Client: This site mixes hydrophobic side chains with polar loops and charges of both signs. How does an antibody cover the greasy parts while accommodating the rest? The target is a cyanophage baseplate Pam3 plug gp18 domain-containing protein from Pseudomonadota, possibly just one domain of it.

Target sequence: MQIIPLRPVPSQTVMATLADQLAQIDVYQKAYGLHLDLYVSNVLLLAGALCQDRNLIVRSRYIGFVGDLCFVDTQGTDDPTYEGLGIRFGLAYIEAGELANSQIS

Starting antibody Fv: VH: QITLKESGPTLVKPTQTLTLTCSFSGFSLSTSGVRVGWIRQPPGKALEWLALIDRKDKKSHTTSLKTRLTISKDTSKNQVVLTMTNMDPVDTATYYCARLYQQLGSFNIRVDIWGQGTTVTVSS VL: ELVLTQPPSVSAAPGQKVTISCSGSSSNGVIDIVSWYQQLPGTAPKLLIYDNNKRPSGIPDRFSGSKSGTSATLGITGLQTGDEADYYCGTMITISNSLVFGGGTELTVL

Structure prediction before any mutation:
Amino acid sequence: MQIIPLRPVPSQTVMATLADQLAQIDVYQKAYGLHLDLYVSNVLLLAGALCQDRNLIVRSRYIGFVGDLCFVDTQGTDDPTYEGLGIRFGLAYIEAGELANSQIS
Amino acid sequence: QITLKESGPTLVKPTQTLTLTCSFSGFSLSTSGVRVGWIRQPPGKALEWLALIDRKDKKSHTTSLKTRLTISKDTSKNQVVLTMTNMDPVDTATYYCARLYQQLGSFNIRVDIWGQGTTVTVSS
Amino acid sequence: ELVLTQPPSVSAAPGQKVTISCSGSSSNGVIDIVSWYQQLPGTAPKLLIYDNNKRPSGIPDRFSGSKSGTSATLGITGLQTGDEADYYCGTMITISNSLVFGGGTELTVL
């Protein structure tokens, strides 16, 4: 997996190359939770996804995106909030091969 | 000093339900980054993780035994309980209670404290 | 489904060095973060190495860990007869919140 570094701020945009995909990730706090927008090569693939602990963000919904994104609470199973980004809550890119390991439950 | 101790029957008949209790001291399950879990080891064989539970009652179970396993906690008593249904002679093993720890900002969870283990024999 | 593969046994003379490998079974074989456990005969396992290469307090520096690609390695230098034990690698599958152990390696000091 690849860790996408975030800062503990209410709104941010990060750029990352994820398995040769040029991604723009907008992460922003709303009253009802942390949300994420995903662009690949300047094309919006996903908007307003609710970020939850250990919940895959993209899944099979977009066949044009290789891999997936997931937040992880390193101190439990709470959904992420902006105050803990890059400290308690980490954003991970899960490579396509790794998804097979995580789907077994 | 941190300790975990397993208790329950040492002999179970095939098809019966096994109930094991982990009583621990020196820490609380309400502590951030702490989980309690169960790991077994058949005689002369490798370690097999079974289940874990955290402070918010979030649970996970090994896939092959998921339908047979139940894990629960009583935080006020410092206890975690494992129930395993439909016991079979192949389930004969030493059962360990263990503390799992995840440090702030780490994606790694490790088993940092092990109980002594309790040997359960399933007699055919 | 991740399987961690270890050699069944290794042996060396006192004072020698050994390494024990731990390899993932899939083509991506992801072992991002590995812990090592020592199980002395007739006892419960104990944590030996965490976060790939870190030692808990009380573990001597002749025990070392490293990770490269999909493989992890436990190194033991200055072997002692008291090091005869079973050694297990373990990793967490983060998304499923599940723990995987290797098959174990029996170390004999001869």

Consultant: We can compare each mutant with the best design so far, the reference. Every structure and outcome here is predicted, and none rests on measured binding. H: and L: mark the antibody's heavy and light chains, while target residues have no prefix. Numbering runs sequentially along each chain.

Client: Start with L:T94I and L:S96R. L:Thr94 rests on Met1 and Val72, with its backbone hydrogen-bonded to Arg54, while L:Ser96 has no lasting contact.

Consultant: This mutant ranks higher and becomes the reference. L:Ile94 keeps only Met1, and L:Arg96 lies against Ile104. H:Asp54 loses a hydrogen bond to Thr77, and L:Ile95 leaves the target's Ile94. Arginine's longer reach may help, but neither swap can be credited alone.

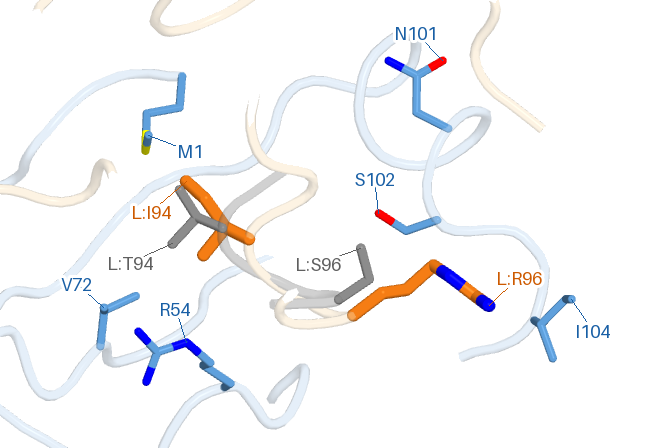
L:T94I and L:S96R near Met1, Arg54, Val72 and Ile104, with old side chains gray, new ones orange and target residues blue. Only one of the repeated predictions is pictured each time, with dashes for its possible hydrogen bonds; some don't hold up in repeat predictions, and the text doesn't count them.

Client: What about H:G105S with L:N28L? The backbone of H:Gly105 hydrogen-bonds to Thr74, and L:Asn28 grazes Gly97.

Consultant: It ranks far lower, and no reliable pose emerges. Glycine may allow a turn or close approach that serine cannot, though the light-chain swap could also be responsible.

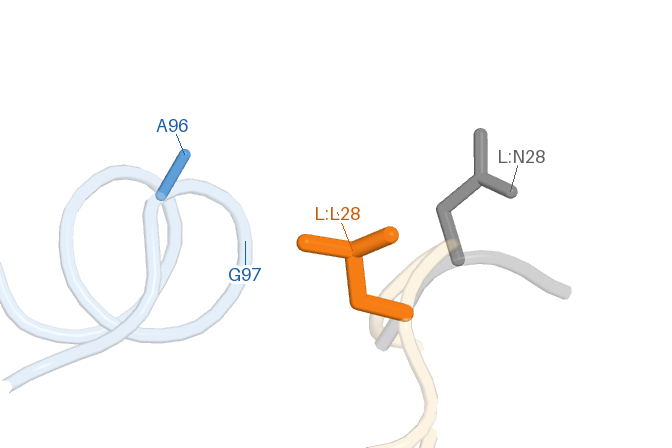
L:N28L beside the target's Ala96 and Gly97.

Client: And H:S106T alone? H:Ser106 only brushes Thr74.

Consultant: It is far inferior by the score, with no dependable placement on the target. So faint a contact hardly explains that. Threonine branches next to the backbone, which might disturb the shape of this loop, CDR-H3.

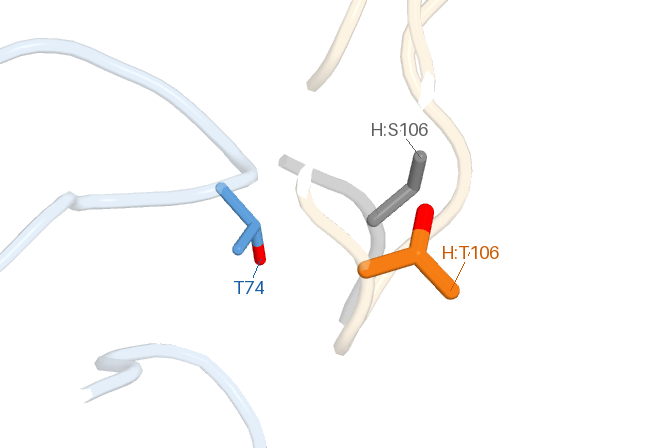
H:S106T beside the target's Thr74.

Client: Suppose that serine changes through H:S106Y, together with H:G33M. H:Gly33 shares a backbone-to-backbone hydrogen bond with Gln75.

Consultant: The pair ranks lower. H:Tyr106 still skims Thr74, but H:Met33 has no stable contact, and H:Gln102 loses its backbone bond to Gln75. The lost bonds plausibly account for the drop. Since this mutant fares better than the threonine one, size alone seems not to be the problem at H:106.

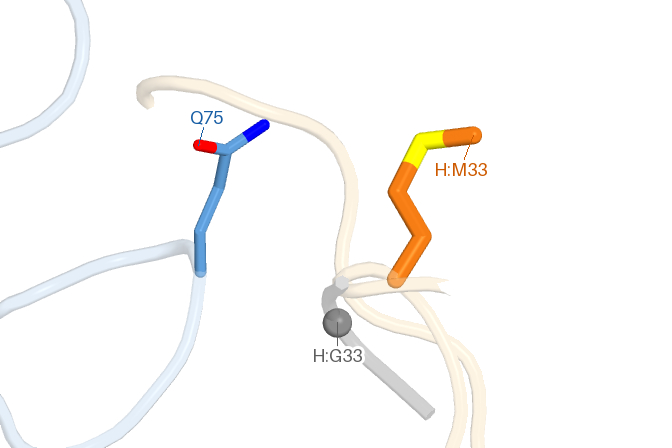
H:G33M beside the target's Gln75.

Client: How does H:G105S do with L:D32R? The glycine bonds to Thr74 as before. L:Asp32 touches Met1, hydrogen-bonds to its backbone and sits near the similarly charged Glu98.

Consultant: This one ranks far lower and yields no trustworthy pose. Reversing the charge near Glu98 looks sensible, but both mutants carrying H:G105S fall steeply. That casts suspicion on losing the glycine, without clearing L:D32R.

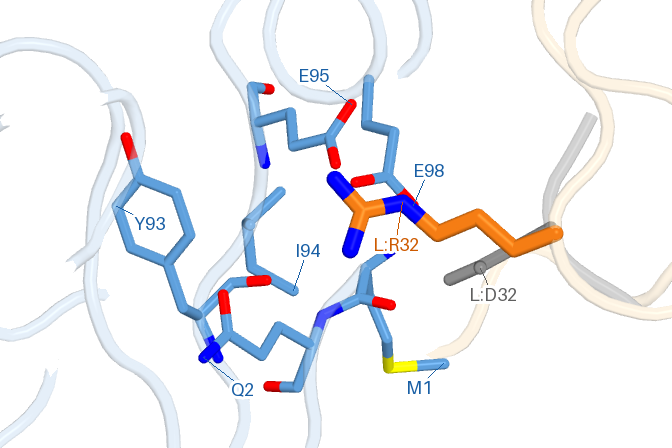
L:D32R overlaid on the reference pose, near the target's Met1, Glu95 and Glu98.

Client: Take L:I33R. L:Ile33 makes no consistent contact with the target.

Consultant: It is superior by the score, so the reference now includes it. L:Arg33 lightly touches Met1 and Ile3. L:Ile94 gains contact with Arg54 and L:Ile95 regains the target's Ile94, while L:Asp32 stops packing against Met1. The benefit may be indirect, through better seating of the light-chain loops.

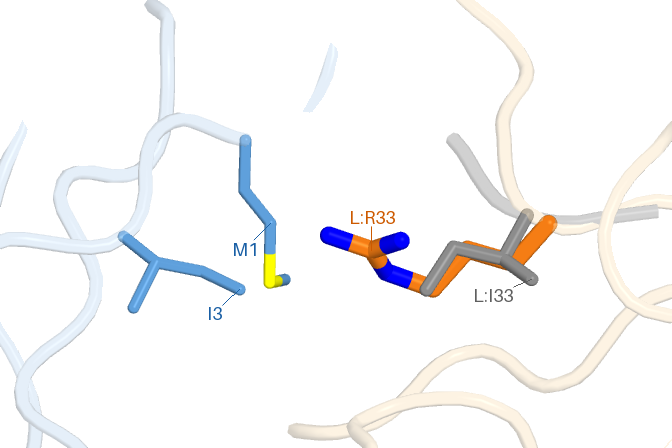
L:I33R with the target's Met1 and Ile3.

Client: What happens with H:G33L and H:F107V? H:Gly33 now just grazes Thr74 and Gln75, whereas H:Phe107 covers Met1, Ile3, Val72, Thr74, Gly90 and Ala92.

Consultant: The mutant ranks far lower, and its position on the target is uncertain. Valine is probably too short to span that largely hydrophobic patch, and leucine may crowd the glycine's place. The two effects cannot be separated.

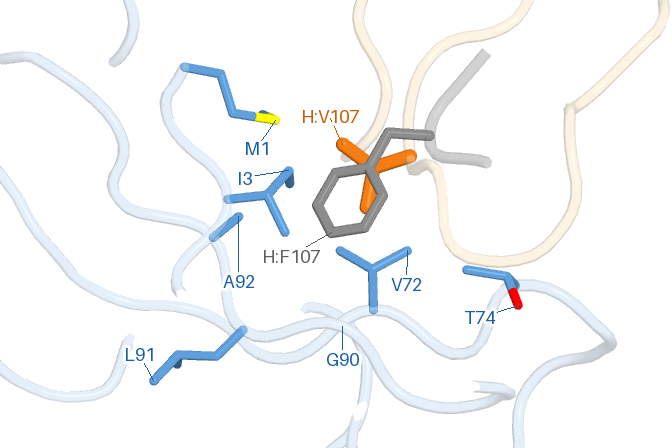
H:F107V among the target's Met1, Ile3, Val72, Thr74, Gly90 and Ala92.

Client: Consider H:Q103Y with L:I95E. H:Gln103 has only glancing contact with Thr74 and Gln75. L:Ile95 nestles against the target's Leu56, Cys70, Ile94 and Ser102.

Consultant: By the score it is far inferior, without a credible pose. Burying a carboxylate among mostly nonpolar residues is a likely cost, although the tyrosine may contribute.

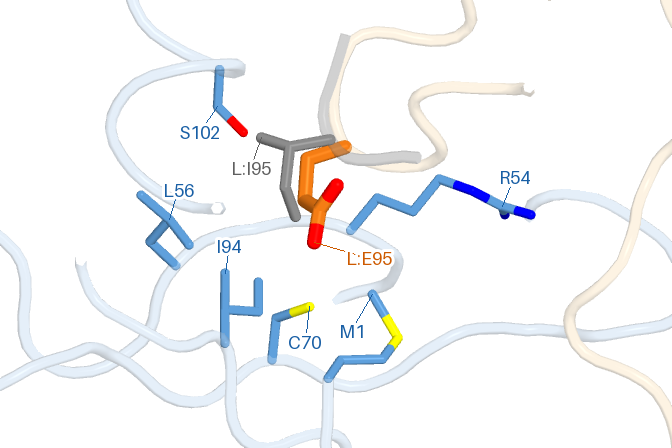
L:I95E overlaid on the reference pose, near the target's Leu56, Cys70, Ile94 and Ser102.

Client: And L:I95L in that same patch, paired with H:R35Y? H:Arg35 lies close to another positive charge, Arg54.

Consultant: It ranks about level, and the reference stays. L:Leu95 keeps the isoleucine's partners and adds Arg54, to which H:Tyr35 hydrogen-bonds. However, H:Lys58 now approaches Arg54, and L:Ile94 loses Met1. Gains and losses may cancel, with leucine apparently an acceptable hydrophobic substitute.

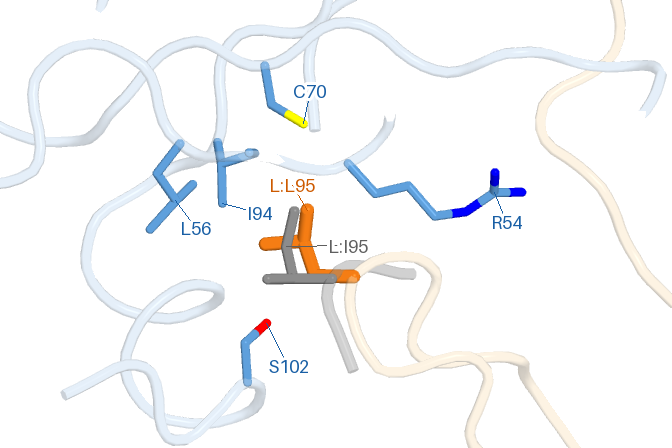
L:I95L with the target's Arg54, Leu56, Cys70, Ile94 and Ser102.

Client: What does H:Q102N do? H:Gln102 leans on Thr74, and its backbone hydrogen-bonds to Gln75.

Consultant: It ranks far lower. H:Asn102 bonds to the backbone of Thr74 in place of those contacts. H:Phe107 loses Ala92, while L:Asn28 picks up Ala100. The amide remains but is one methylene closer to the backbone, which suggests that glutamine's length matters for seating the loop.

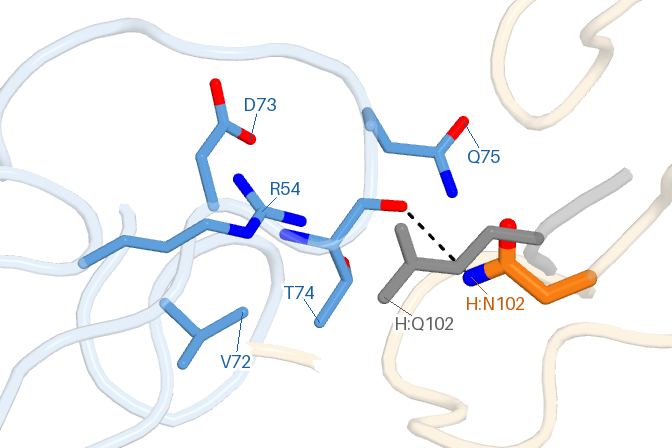
H:Q102N near the target's Asp73, Thr74 and Gln75.

Client: How about L:I93Y? L:Ile93 scarcely reaches Asn101 and Ser102.

Consultant: That mutant is inferior by the score. L:Tyr93 hydrogen-bonds to Ser102 and the backbone of Glu98, and presses against Ser102 and Ile104. L:Glu1 and L:Ser26 gain bonds to Asn101, and L:Arg96 to Ser102, while L:Ile95 loses Ser102. The contacts do not readily explain the drop, but added hydrogen bonds need not help, since they replace bonds to water.

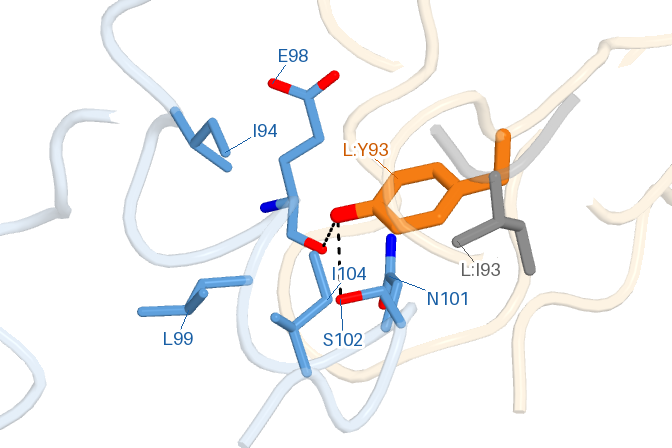
L:I93Y with the target's Glu98, Asn101, Ser102 and Ile104.

Client: Then change that isoleucine with L:I93T, and add H:L104S. H:Leu104 lies across Gln75, Ile87 and Arg88.

Consultant: The combination ranks lower, and the pose shifts. H:Ser104 keeps Gln75 and bonds to the backbone of Ile87, while L:Thr93 meets Gln103. L:Leu2 changes partners and L:Asn28 bonds to Gly97, but L:Val30 loses Glu98 and L:Ile94 loses Arg54. Giving up leucine's nonpolar bulk may be the cost, though either swap could drive the movement.

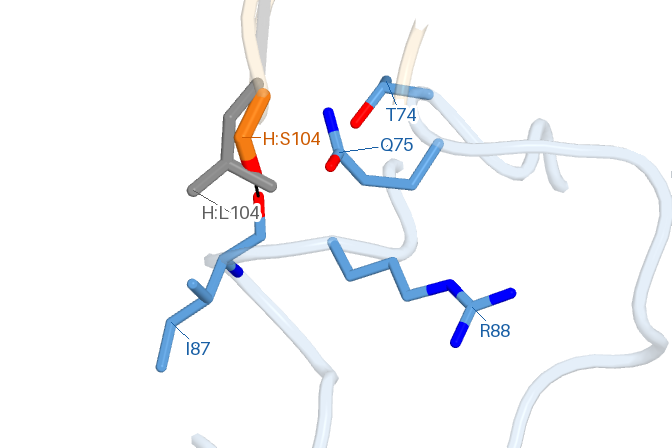
H:L104S near the target's Gln75, Ile87 and Arg88.

Client: What of H:Q102K with H:S106Q? H:Gln102 contacts Thr74 and Gln75, and H:Ser106 brushes Thr74.

Consultant: It is far inferior by the score, and no convincing complex is predicted. This fits the sensitivity of both positions to single swaps, without showing which matters more here.

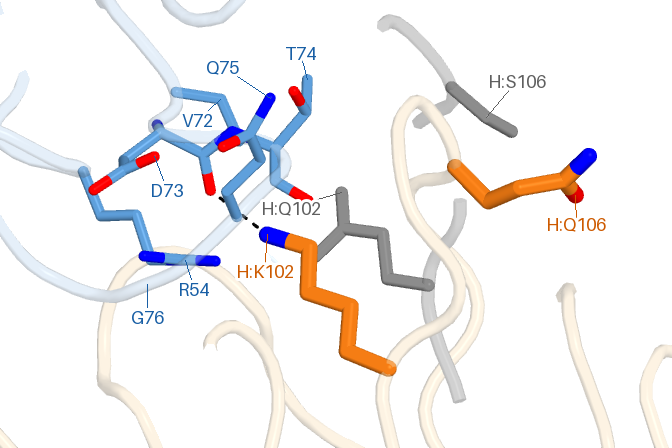
H:Q102K and H:S106Q near the target's Arg54, Thr74 and Gln75.

Client: And H:D54S? H:Asp54 is only marginally in contact with Thr77.

Consultant: The ranking is essentially unchanged, so the swap is not kept. H:Ser54 has no persistent contact, and L:Ile95 gains Arg54. The aspartate seems to contribute little in this reference.

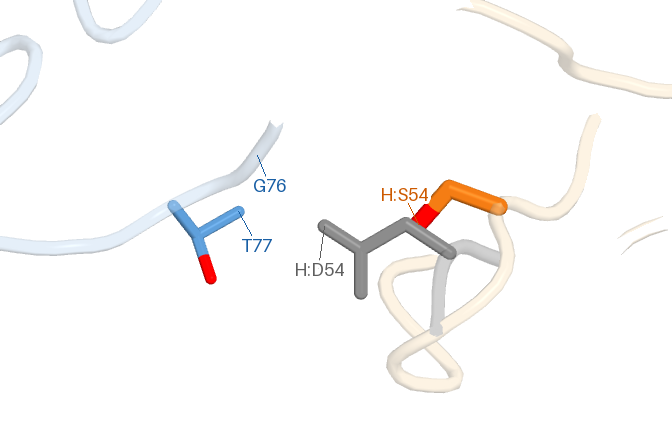
H:D54S beside the target's Gly76 and Thr77.

Client: How do H:S32A and L:G29S fare? H:Ser32 sits against Gln75, and L:Gly29 has no regular partner on the target.

Consultant: Together they rank higher, and both enter the reference. H:Ala32 keeps Gln75, and L:Ser29 grazes Gly97 and Asn101. L:Val30 gains a backbone-to-backbone bond with Gly97, while L:Asp32 and L:Arg33 bond to the backbone of Met1. A better-positioned CDR-L1 may be the reason, but neither swap is tested alone.

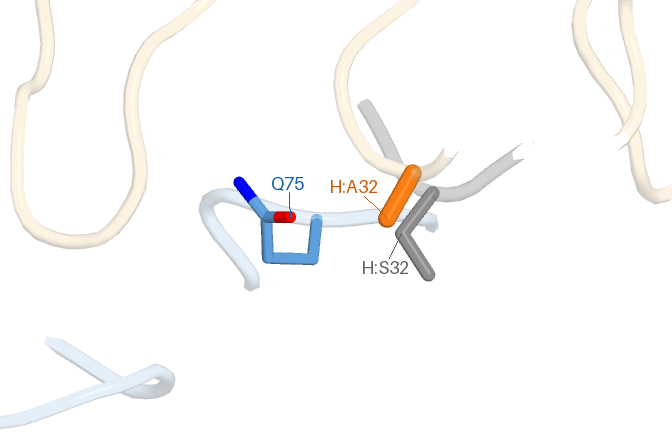
H:S32A beside the target's Gln75.

Client: What about H:F107L with L:I94V? H:Phe107 still covers Met1, Ile3, Val72, Thr74, Gly90 and Ala92, and L:Ile94 touches Met1, Arg54 and Val72.

Consultant: It is comparable by the score, and the reference stands. H:Leu107 retains Met1, Ile3 and Val72. L:Val94 touches Met1 and Val72, and its backbone bonds to Arg54. The bonds from L:Val30 to Gly97 and from L:Asp32 to Met1 disappear. Leucine seems to cover enough of the patch, so an aromatic ring may be optional.

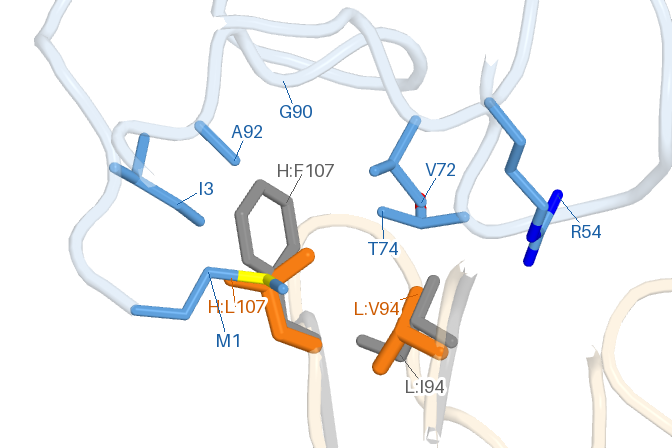
H:F107L and L:I94V among the target's Met1, Ile3, Arg54 and Val72.

Client: And H:L104P, replacing the leucine that rests on Gln75, Ile87 and Arg88?

Consultant: It ranks far lower, with no well-defined pose. Proline shortens the side chain's reach, removes a backbone NH and restricts the loop, any of which could upset the fit.

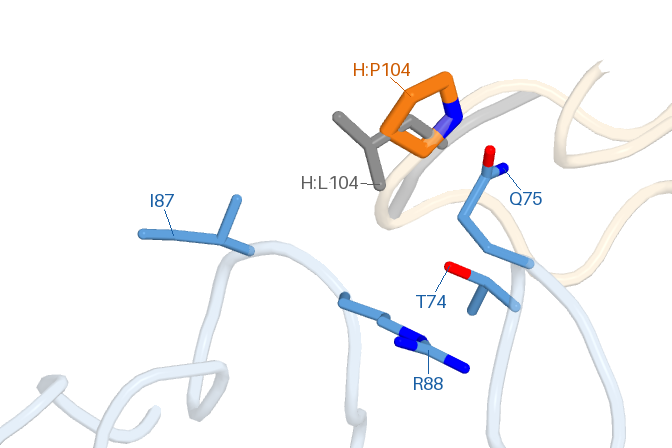
H:L104P near the target's Thr74, Gln75, Ile87 and Arg88.

Client: Which design comes out best overall?

Consultant: The one carrying H:S32A, L:G29S, L:I33R, L:T94I and L:S96R. It ranks far higher than the start, and its interface is predicted with moderate confidence.

Its sequence: VH: QITLKESGPTLVKPTQTLTLTCSFSGFSLSTAGVRVGWIRQPPGKALEWLALIDRKDKKSHTTSLKTRLTISKDTSKNQVVLTMTNMDPVDTATYYCARLYQQLGSFNIRVDIWGQGTTVTVSS VL: ELVLTQPPSVSAAPGQKVTISCSGSSSNSVIDRVSWYQQLPGTAPKLLIYDNNKRPSGIPDRFSGSKSGTSATLGITGLQTGDEADYYCGTMIIIRNSLVFGGGTELTVL

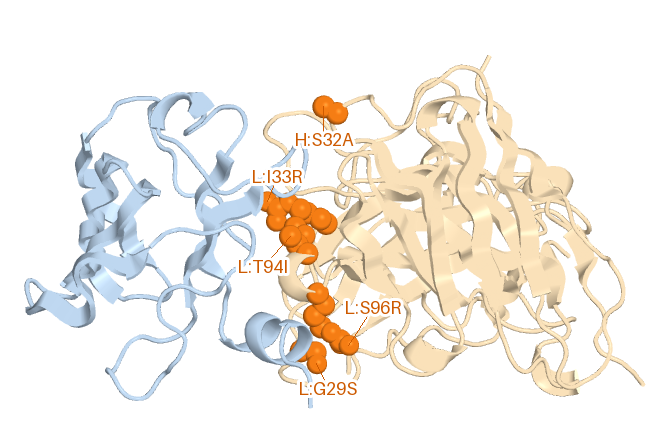
The whole final complex, with the target pale blue, the binder pale orange and side chains that differ from the start as orange spheres.

Client: So what does this target want from a binder?

Consultant: The predictions favor hydrophobic side chains on its nonpolar patches. That means phenylalanine or perhaps leucine at H:107 over Met1, Ile3 and Val72, with isoleucine or valine nearby at L:94. It also means isoleucine or leucine at L:95 against the target's Cys70 and Ile94, and leucine at H:104 against Ile87 and Arg88.

Along Thr74 and Gln75, they favor keeping H:Gln102 and the small residues H:Gly33, H:Gly105 and H:Ser106. On the light chain, they favor arginine at L:33 near Met1, and possibly at L:96 against Ile104.

The clearest swaps to avoid, each tested alone, are H:Q102N, H:L104P, H:S106T and L:I93Y. Paired swaps argue more tentatively against a negative charge at L:95, small side chains at H:104 or H:107, and replacing either glycine. Overall, the predictions appear to favor hydrophobic coverage and an undisturbed CDR-H3 shape over simply adding hydrogen bonds.